Minibinder design against a GGDEF domain-containing protein

The binder covers a largely hydrophobic helix face, rich in aromatic side chains, on a GGDEF domain-containing protein from unclassified Acidobacteriota. The sequence shown may be just one domain of that protein.

Target: MGTSSLTIVKGQHIVLSVNWFGFILQWALRQALRHTHYLTLVTIRATRAHVGWTVDIGAPALTDIAEVVGPTIRETDLIGELDDGRLGLLLSHADDAAALRIIQRFGETLGDVQFSVSLAFVIGAACCPTNGIDMRALVAHAMSHPVLNVPARPPVFAAPSLLMTV

Starting binder, 88 residues: GNVLLMRVVGDDLDDFIELAAEFFYEDGYALPLDIERIPEDEIEYPDALYAESDAGKPQYEVLLTLSERSAADEGKTPAELARIRRHQ

Co-folded model of the target and the binder:
């Protein structure tokens, strides 16, 4: 394991590993509490439309989802992986109302994008301090309180193949 | 990756170091830290809301490197394992 790094590149968002995202989330929570500002954790669960009970979509799919979400969040906001394979967003200086506006914006885009497989999304949110002040409480709240469901797009069977490549 | 590069505001630097050392200690890591103060003309305020709370504070670039603890690390505290190298 050399010196290659997860670096936040200006204008782009990368998906942080579970360990790095967990560490940064704990640091951000400490900052939010110390400086008395809001912080919102957003969770995105993606499932295949025809499987329903399977939540595992693999790392390449998480990257595709992150590319859709990244333009709707600020460069100081972070994207990472959670323990159960969901995508997490860390929205600094955002209360629940601000987070909902961001979720509605990227949720619309998620519903419009043609992914390589048909995906449905369940999006949850938890605001510090409103919904909790530690990582475990926020994750649990976000996962148990969905704020938006994005149904899967119907598969494109009769469409020109060019629309389904790349 | 074993490496993370973060920007930390000066008022919070000691707290950041403490959290990082303790967080990764429980996972079996030693965490060398390289810290460099960002020149004032290179300081960025990525968001107006964020920048207002941090205006006028020094910023540091912190390179966190994860390494597994070895026999040579036995008996060291989290702070001793987070070997800090500062570049001014």
């Amino acid at each position: 394991m050399g010196t290659s790094s997860l670096t936040i590149v200006k204008g782009q968002h990368i998906v942080l590993s579970v360990n790095w995202f967990g560490f940064i989330l704990q640091w951000a929570l400490r900052q939010a509490l110390r400086h008395t500002h809001y912080l919102t954790l957003v969770t995105i669960r993606a499932t295949r439309a025809h499987v329903g009970w399977t939540v595992d979509i693999g790392a390449p799919a998480l990257t595709d989802i992150a590319e859709v979400v990244g333009p709707t969040i600020r460069e100081t906001d972070l994207i990472g992986e959670l323990d159960d394979g969901r995508l997490g967003l860390l929205l600094s200086h955002a209360d629940d109302a601000a987070a909902l506006r961001i979720i509605q914006r990227f949720g619309e885009t998620l519903g419009d994008v043609q992914f390589s497989v048909s995906l449905a999304f369940v999006i949850g949110a938890a605001c510090c301090p409103t919904n909790g002040i530690d990582m475990r409480a926020l994750v649990a709240h976000a996962m148990s309180h969905p704020v938006l469901n994005v149904p899967a797009r119907p598969p494109v069977f009769a469409a020109p193949s060019l629309l389904m490549t790349v | 990756g074993n490496v993370l590069l973060m920007r930390v505001v000066g008022d919070d630097l000691d707290d950041f170091i403490e959290l990082a050392a303790e967080f990764f200690y429980e996972d079996g890591y030693a965490l060398p830290l390289d810290i460099e103060r960002i020149p004032e003309d290179e300081i960025e305020y990525p968001d107006a809301l964020y920048a207002e709370s941090d205006a006028g504070k020094p910023q540091y670039e912190v390179l966190l490197t994860l390494s597994e603890r070895s026999a040579a690390d036995e008996g060291k505290t989290p702070a001793e394992l987070a070997r800090i190298r500062r570049h001014q």

The target helix presents Trp20, Phe23, Ile24 and Trp27, followed by the polar Arg30, Gln31 and Arg34. The binder meets it mainly with its first helix and neighboring strands. All structures and outcomes here are computational predictions, untested by experiment. Each round is compared with the parent, the best design so far, and every replacement is in the binder.

Round 1 combines Asp15Asn, Phe16Leu and Phe24Ile in the first helix. Asp15 rests on target Trp27, Phe16 on target Phe23 and Trp27, and Phe24 on target Trp20 and Phe23. Swapped into the parent, these are predicted to impair binding severely. No reliable pose emerges, perhaps because the smaller side chains cannot cover the target's rings.

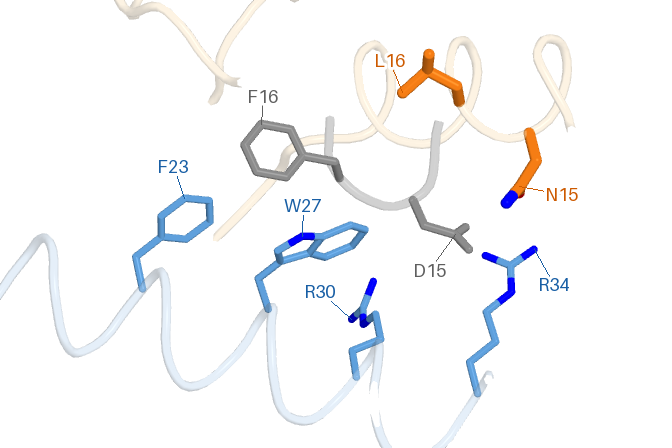
Phe16Leu and Asp15Asn, overlaid on the parent's pose near target Phe23, Trp27, Arg30 and Arg34, with old side chains gray, new ones orange and target residues blue. These views use one predicted model apiece and draw its polar contacts as dashes; the discussion ignores those that don't recur across predictions.

Round 2 makes Val3Thr in the first strand, where valine grazes target Ser4, Ser5, Leu6 and Trp20. The variant is predicted to bind about as well. Threonine only brushes Trp20, and its similar shape probably suffices at this marginal site.

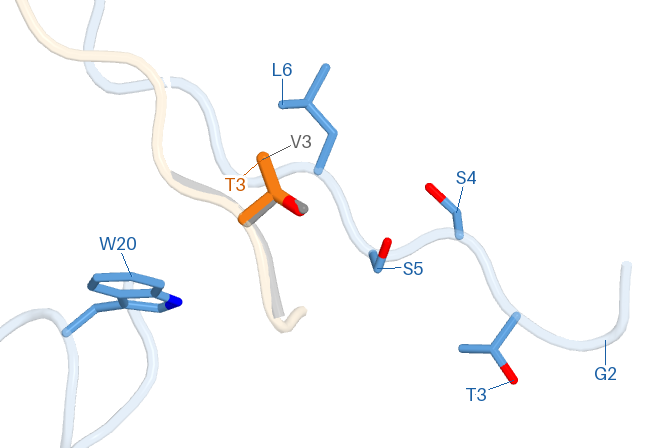
Val3Thr near target Ser4, Ser5, Leu6 and Trp20.

Round 3 tries Asn2Phe, Ala20Gly and Leu66Asp. Loop residue Asn2 skims target Ser4 and Trp20, helical Ala20 meets target Phe23, and loop residue Leu66 leans on target Trp20. The predicted effect on binding is strongly unfavorable. The binder cannot be placed with confidence. Glycine may loosen the helix, and aspartate is a poor substitute for leucine against tryptophan, but neither is tested alone.

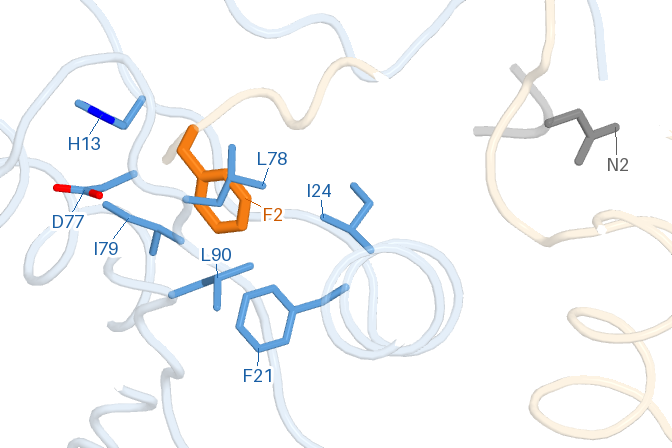
Asn2Phe, overlaid on the parent's pose near target Phe21, Ile24 and Leu78.

Round 4 brings Phe23Ile, Phe24Val and Tyr29Phe. The binder's Phe23 lies against target Gly22, Phe23 and Gln26, its Phe24 against target Trp20 and Phe23, and its loop residue Tyr29 just reaches target Asn19. The result is a large loss of predicted affinity. The pose becomes uncertain, plausibly because beta-branched side chains offer less surface than rings and suit a helix less well.

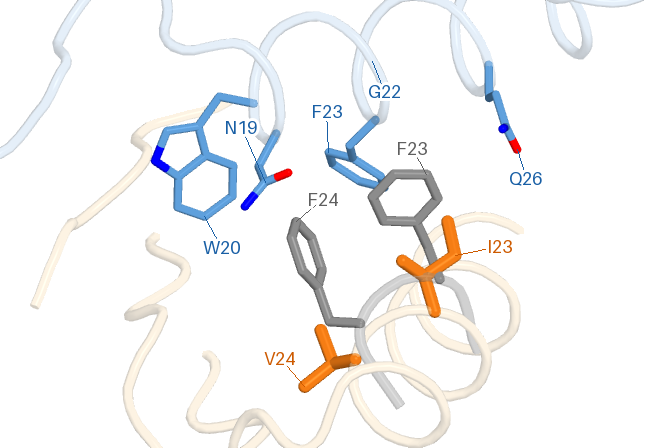
Phe23Ile and Phe24Val, overlaid on the parent's pose beside target Trp20, Gly22, Phe23 and Gln26.

Round 5 makes Leu19Pro, at a helical leucine nestled among target Phe23, Gln26, Trp27 and Arg30. In the parent's background, it sharply impairs modelled binding. Proline keeps only Phe23, the pose shifts, and binder Asp12 loses target Trp27 and Gln31. Proline has little reach and no backbone NH, so it probably both empties the site and distorts the helix.

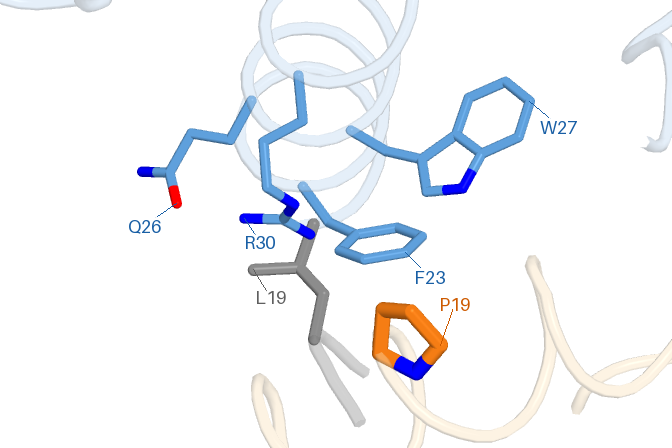
Leu19Pro among target Phe23, Gln26, Trp27 and Arg30.

Round 6 makes Ser53Glu in the second helix, where serine has no lasting contact with the target. The variant is predicted to bind better and becomes the parent. The pose shifts, and glutamate lightly touches target Met1 and His35. Such faint contacts do not explain the gain.

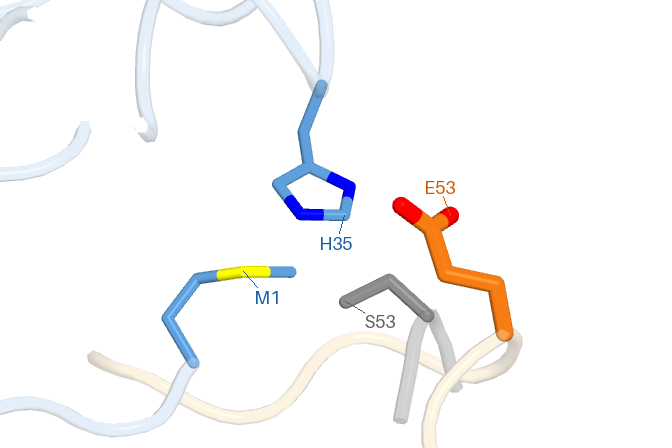
Ser53Glu near target Met1 and His35, with the old binder overlaid on the new pose.

Round 7 combines Phe16Met, Phe24Leu and Tyr29Ile. In this parent, Phe16 contacts target Phe23 and Trp27, Phe24 contacts target Asn19, Trp20 and Phe23, and Tyr29 hydrogen-bonds to target Asn19. The computed verdict on binding is strongly unfavorable. No dependable pose is found. As in round 1, Phe16 and Phe24 are both gone, suggesting that hydrophobicity alone cannot stand in for their rings.

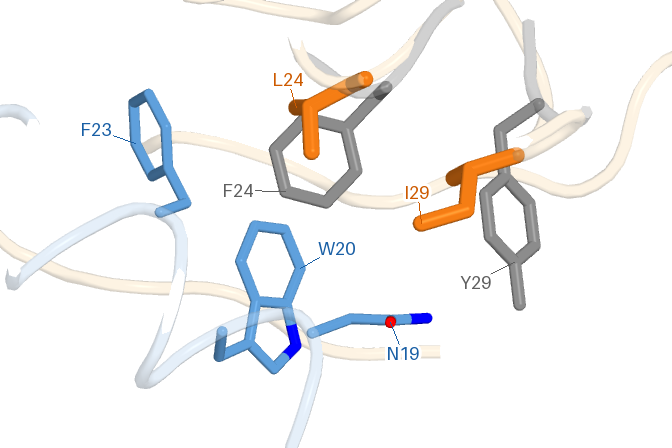
Phe24Leu and Tyr29Ile, overlaid on the parent's pose near target Asn19, Trp20 and Phe23.

Round 8 makes Asp27Gln at a first-helix position that grazes target Asn19. Predicted affinity stays level. Glutamine settles against Asn19 in a shifted pose. The binder's first strand gains contacts with target Leu16, Trp20 and Trp27, while binder Leu4 loses target Ile24 and binder Asp12 loses target Trp27 and Gln31. These changes may cancel.

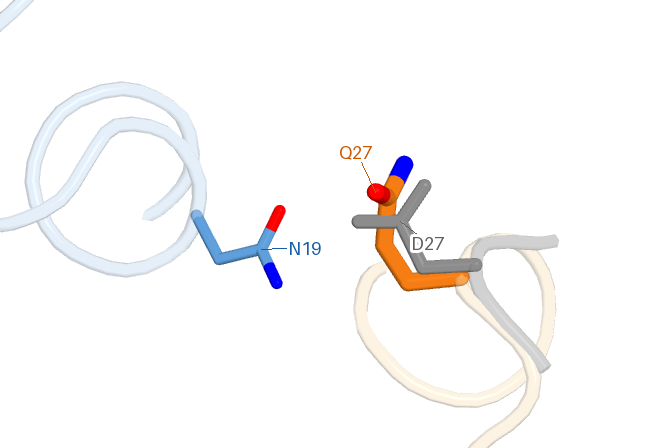
Asp27Gln beside target Asn19.

Round 9 tries Tyr29Phe, Glu40Pro and Ala82Val. Tyr29 hydrogen-bonds to target Asn19, while Glu40 in a loop and Ala82 in a strand have no regular target contact. Introduced together, they boost predicted binding, and all three pass into the new parent. Phe29 merely brushes Asn19, so that hydrogen bond appears dispensable. Pro40 and Val82 stay off the interface, but binder Met6 now meets target Ile24. A steadier fold is possible, though no single replacement can be credited.

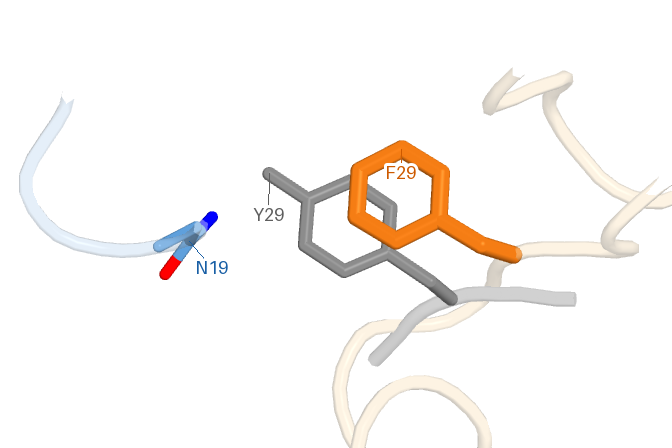
Tyr29Phe beside target Asn19.

Round 10 combines Gly1Asp, Asp27Gln and Pro58Ile. Gly1 makes a backbone hydrogen bond to target Trp20, Asp27 skims target Asn19, and loop residue Pro58 is off the interface. The variant is predicted to bind far worse. In a shifted pose, Asp1 loses the hydrogen bond, Gln27 moves onto target Phe23, and binder Leu64 leaves that ring. Ile58 makes no steady contact, so any effect it has is probably indirect.

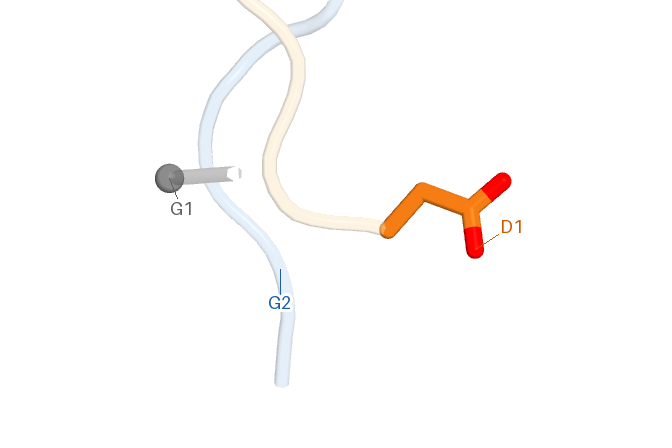
Gly1Asp near target Gly2, with the old binder overlaid on the new pose.

Round 11 tests Gly1Asp alone, replacing the glycine bonded to target Trp20. Its predicted effect on binding is neutral. Aspartate only grazes Trp20, suggesting that this terminal hydrogen bond contributes little.

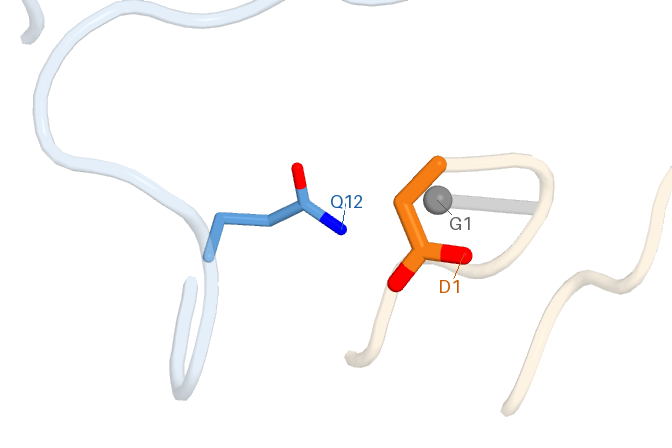
Gly1Asp near target Gln12.

Round 12 joins Gly1Asp and Asp27Gln, near target Trp20 and Asn19 respectively, with Glu61Ile at a strand position off the interface. Predicted affinity is on a par with the parent's. Asp1 and Ile61 hold no contact, and Gln27 skims Asn19. Binder Glu53 gains a hydrogen bond to target Thr3, while binder Tyr50 loses target His93. The comparison points to Pro58Ile in round 10, at least in that combination, perhaps because proline shapes its loop.

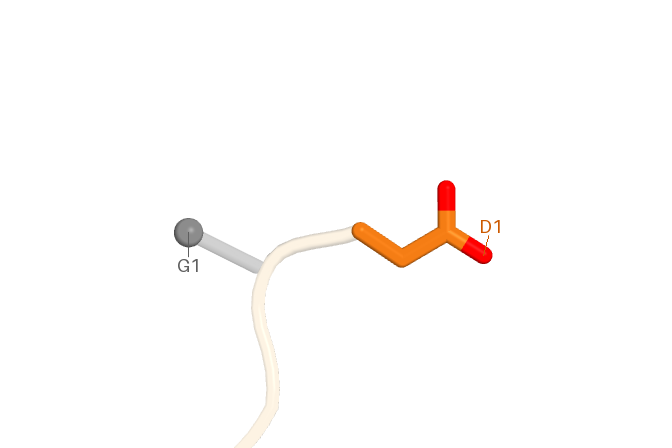
Gly1Asp, with the old binder overlaid on the new pose and no target residue close enough to draw.

Round 13 tries Val8Ile, Leu19Ile and Phe29Leu. Strand residue Val8 brushes target Ser4, Ser5 and Trp27, Leu19 sits among target Phe23, Gln26, Trp27 and Arg30, and Phe29 grazes target Asn19. Placed in the parent, the set impairs predicted binding. Ile8 skims target Leu6 and Trp27, Ile19 loses Gln26, and Leu29 loses contact. New polar links, including a salt bridge from binder Asp15 to target Arg30, apparently do not compensate. Isoleucine may fit position 19 less well, but it is not tested alone.

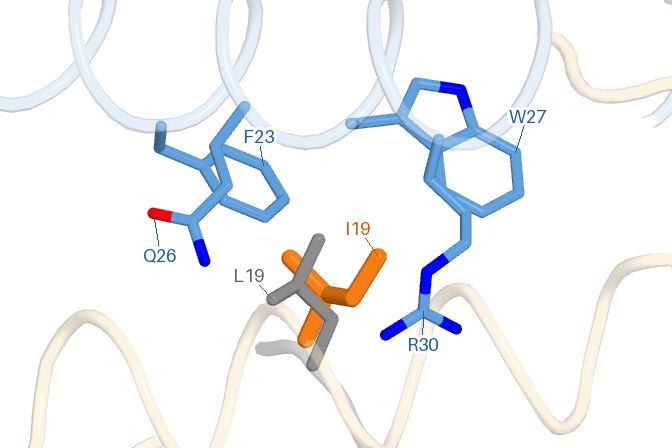
Leu19Ile among target Phe23, Gln26, Trp27 and Arg30.

Round 14 combines Leu4His, Arg7Gly and Phe16Val. In the first strand, Leu4 rests on target Trp20 and Ile24, and Arg7 skims target Ser4 through Thr7. Phe16 bridges target Phe23 and Trp27. The variant is expected to bind much worse. The pose shifts, His4 only brushes target Ile8, Gly7 has no steady contact, and Val16 keeps just Trp27. Another lost ring is a likely contributor, and glycine may also weaken the strand.

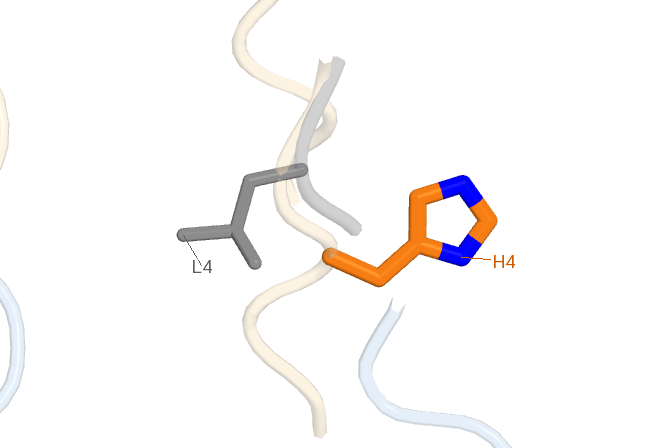
Leu4His, with the old binder overlaid on the new pose and no target residue within drawing range.

Round 15 brings Leu4Gln, Asp27Arg and Asp54Thr. Leu4 contacts target Trp20 and Ile24, Asp27 grazes target Asn19, and Asp54 in the second helix grazes target Gly2, Thr3 and Ser5. The computed effect on binding is neutral. Gln4 keeps Trp20, Arg27 still skims Asn19, and Thr54 loses contact. Binder Tyr50 leaves target Thr76 and His93, while binder Glu53 hydrogen-bonds to that histidine. Position 4 apparently accepts a polar side chain that can still lie against Trp20.

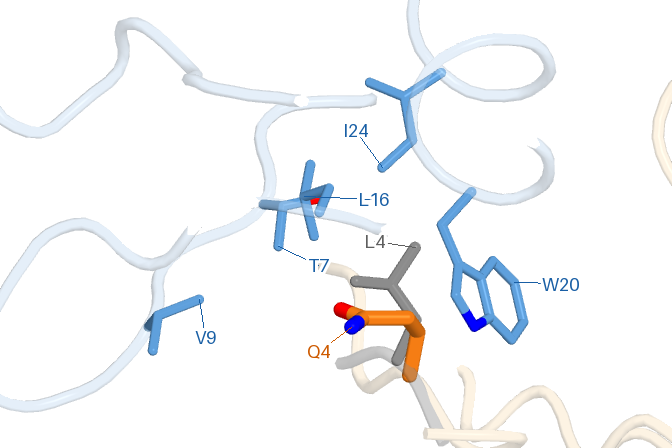
Leu4Gln near target Leu16, Trp20 and Ile24.

Round 16 tests Asp27Gln alone in the current parent, where aspartate lightly touches target Asn19. Predicted affinity holds steady. Glutamine makes the same faint contact, so charge here seems unimportant. Binder Leu49 and Tyr50 lose target His93 and Thr76 respectively, at no evident cost.

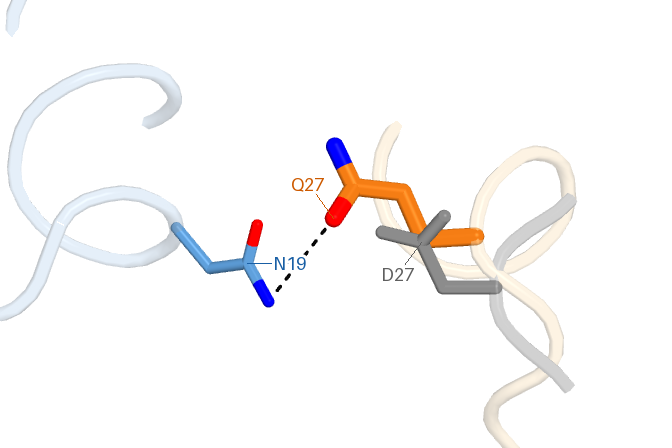
Asp27Gln next to target Asn19.

Round 17 makes Arg7Met, where the strand's arginine skims target Ser4 through Thr7. Swapped into the parent, it weakens modelled binding. Methionine lies against target Leu6 and Ile8, but binder Met6 loses target Ile24. The new hydrophobic contact may draw the strand away from the target helix.

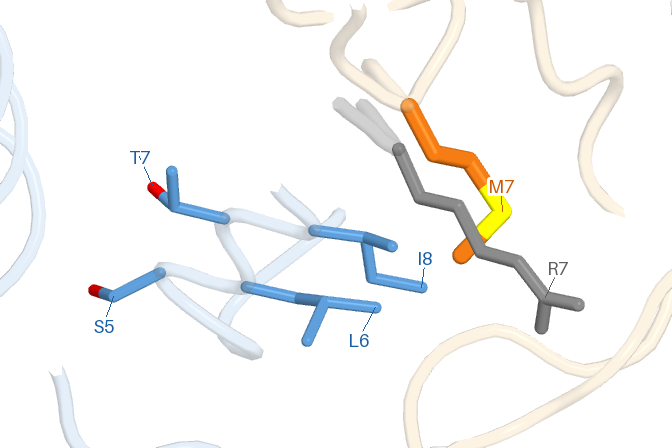
Arg7Met beside target Ser5, Leu6, Thr7 and Ile8.

Round 18 tries Met6Trp, Val9Arg and Leu66Tyr. Met6 contacts target Ile24, its strand neighbor Val9 grazes target Ser4 and Ser5, and Leu66 leans on target Trp20. The variant is predicted to bind worse. Trp6 meets target Ile24 and Leu78, Arg9 brushes target His35, and Tyr66 keeps Trp20 while hydrogen-bonding to target Asn19. The pose shifts and binder Tyr50 loses target Thr76, so the added bulk may disturb the fit.

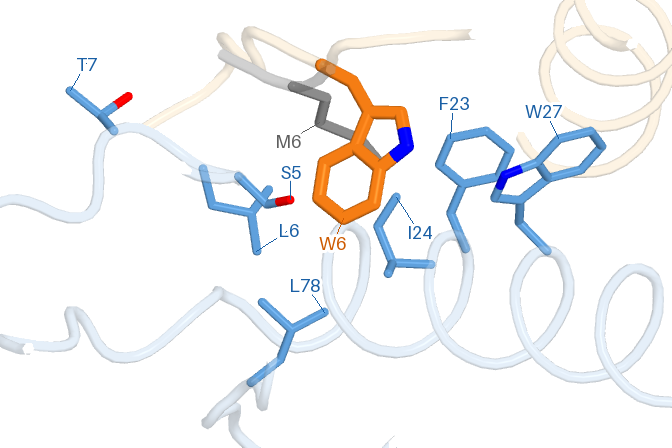
Met6Trp near target Phe23, Ile24, Trp27 and Leu78.

The best design overall comes from round 9 and carries Tyr29Phe, Glu40Pro, Ser53Glu and Ala82Val. It is predicted to bind better than the starting binder, with a confidently modelled interface.

Final binder: GNVLLMRVVGDDLDDFIELAAEFFYEDGFALPLDIERIPPDEIEYPDALYAEEDAGKPQYEVLLTLSERSAADEGKTPAELVRIRRHQ

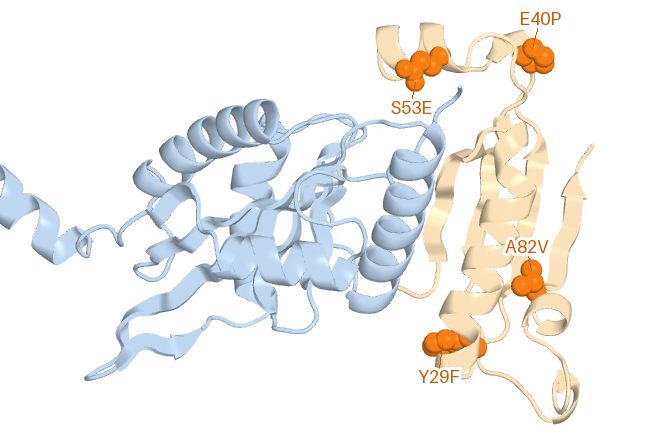
The final complex, with the target pale blue, the binder pale orange and side chains that differ from the start as orange spheres.

The predictions favor a close hydrophobic cover over target Trp20, Phe23 and Trp27. On the binder, that means phenylalanines at 16, 23 and 24, leucine at 19, and Ala20, Leu64 and Leu66 alongside, though most of this evidence comes from combined replacements. Binder Leu4 and Met6 cover target Ile24, and the acidic Asp12 and Asp15 pair with target Arg34. Binder Pro46, Leu49 and Tyr50 form a seemingly more forgiving patch on target Thr76 and His93.

The predictions also favor keeping Glu53 and the trio of Phe29, Pro40 and Val82, while binder positions 1, 3, 4 and 27 tolerate the polar residues described. They argue against trading the helix's rings for aliphatic side chains, putting proline at 19 or methionine at 7, and, less certainly, removing Pro58 or adding bulk at 6 and 66.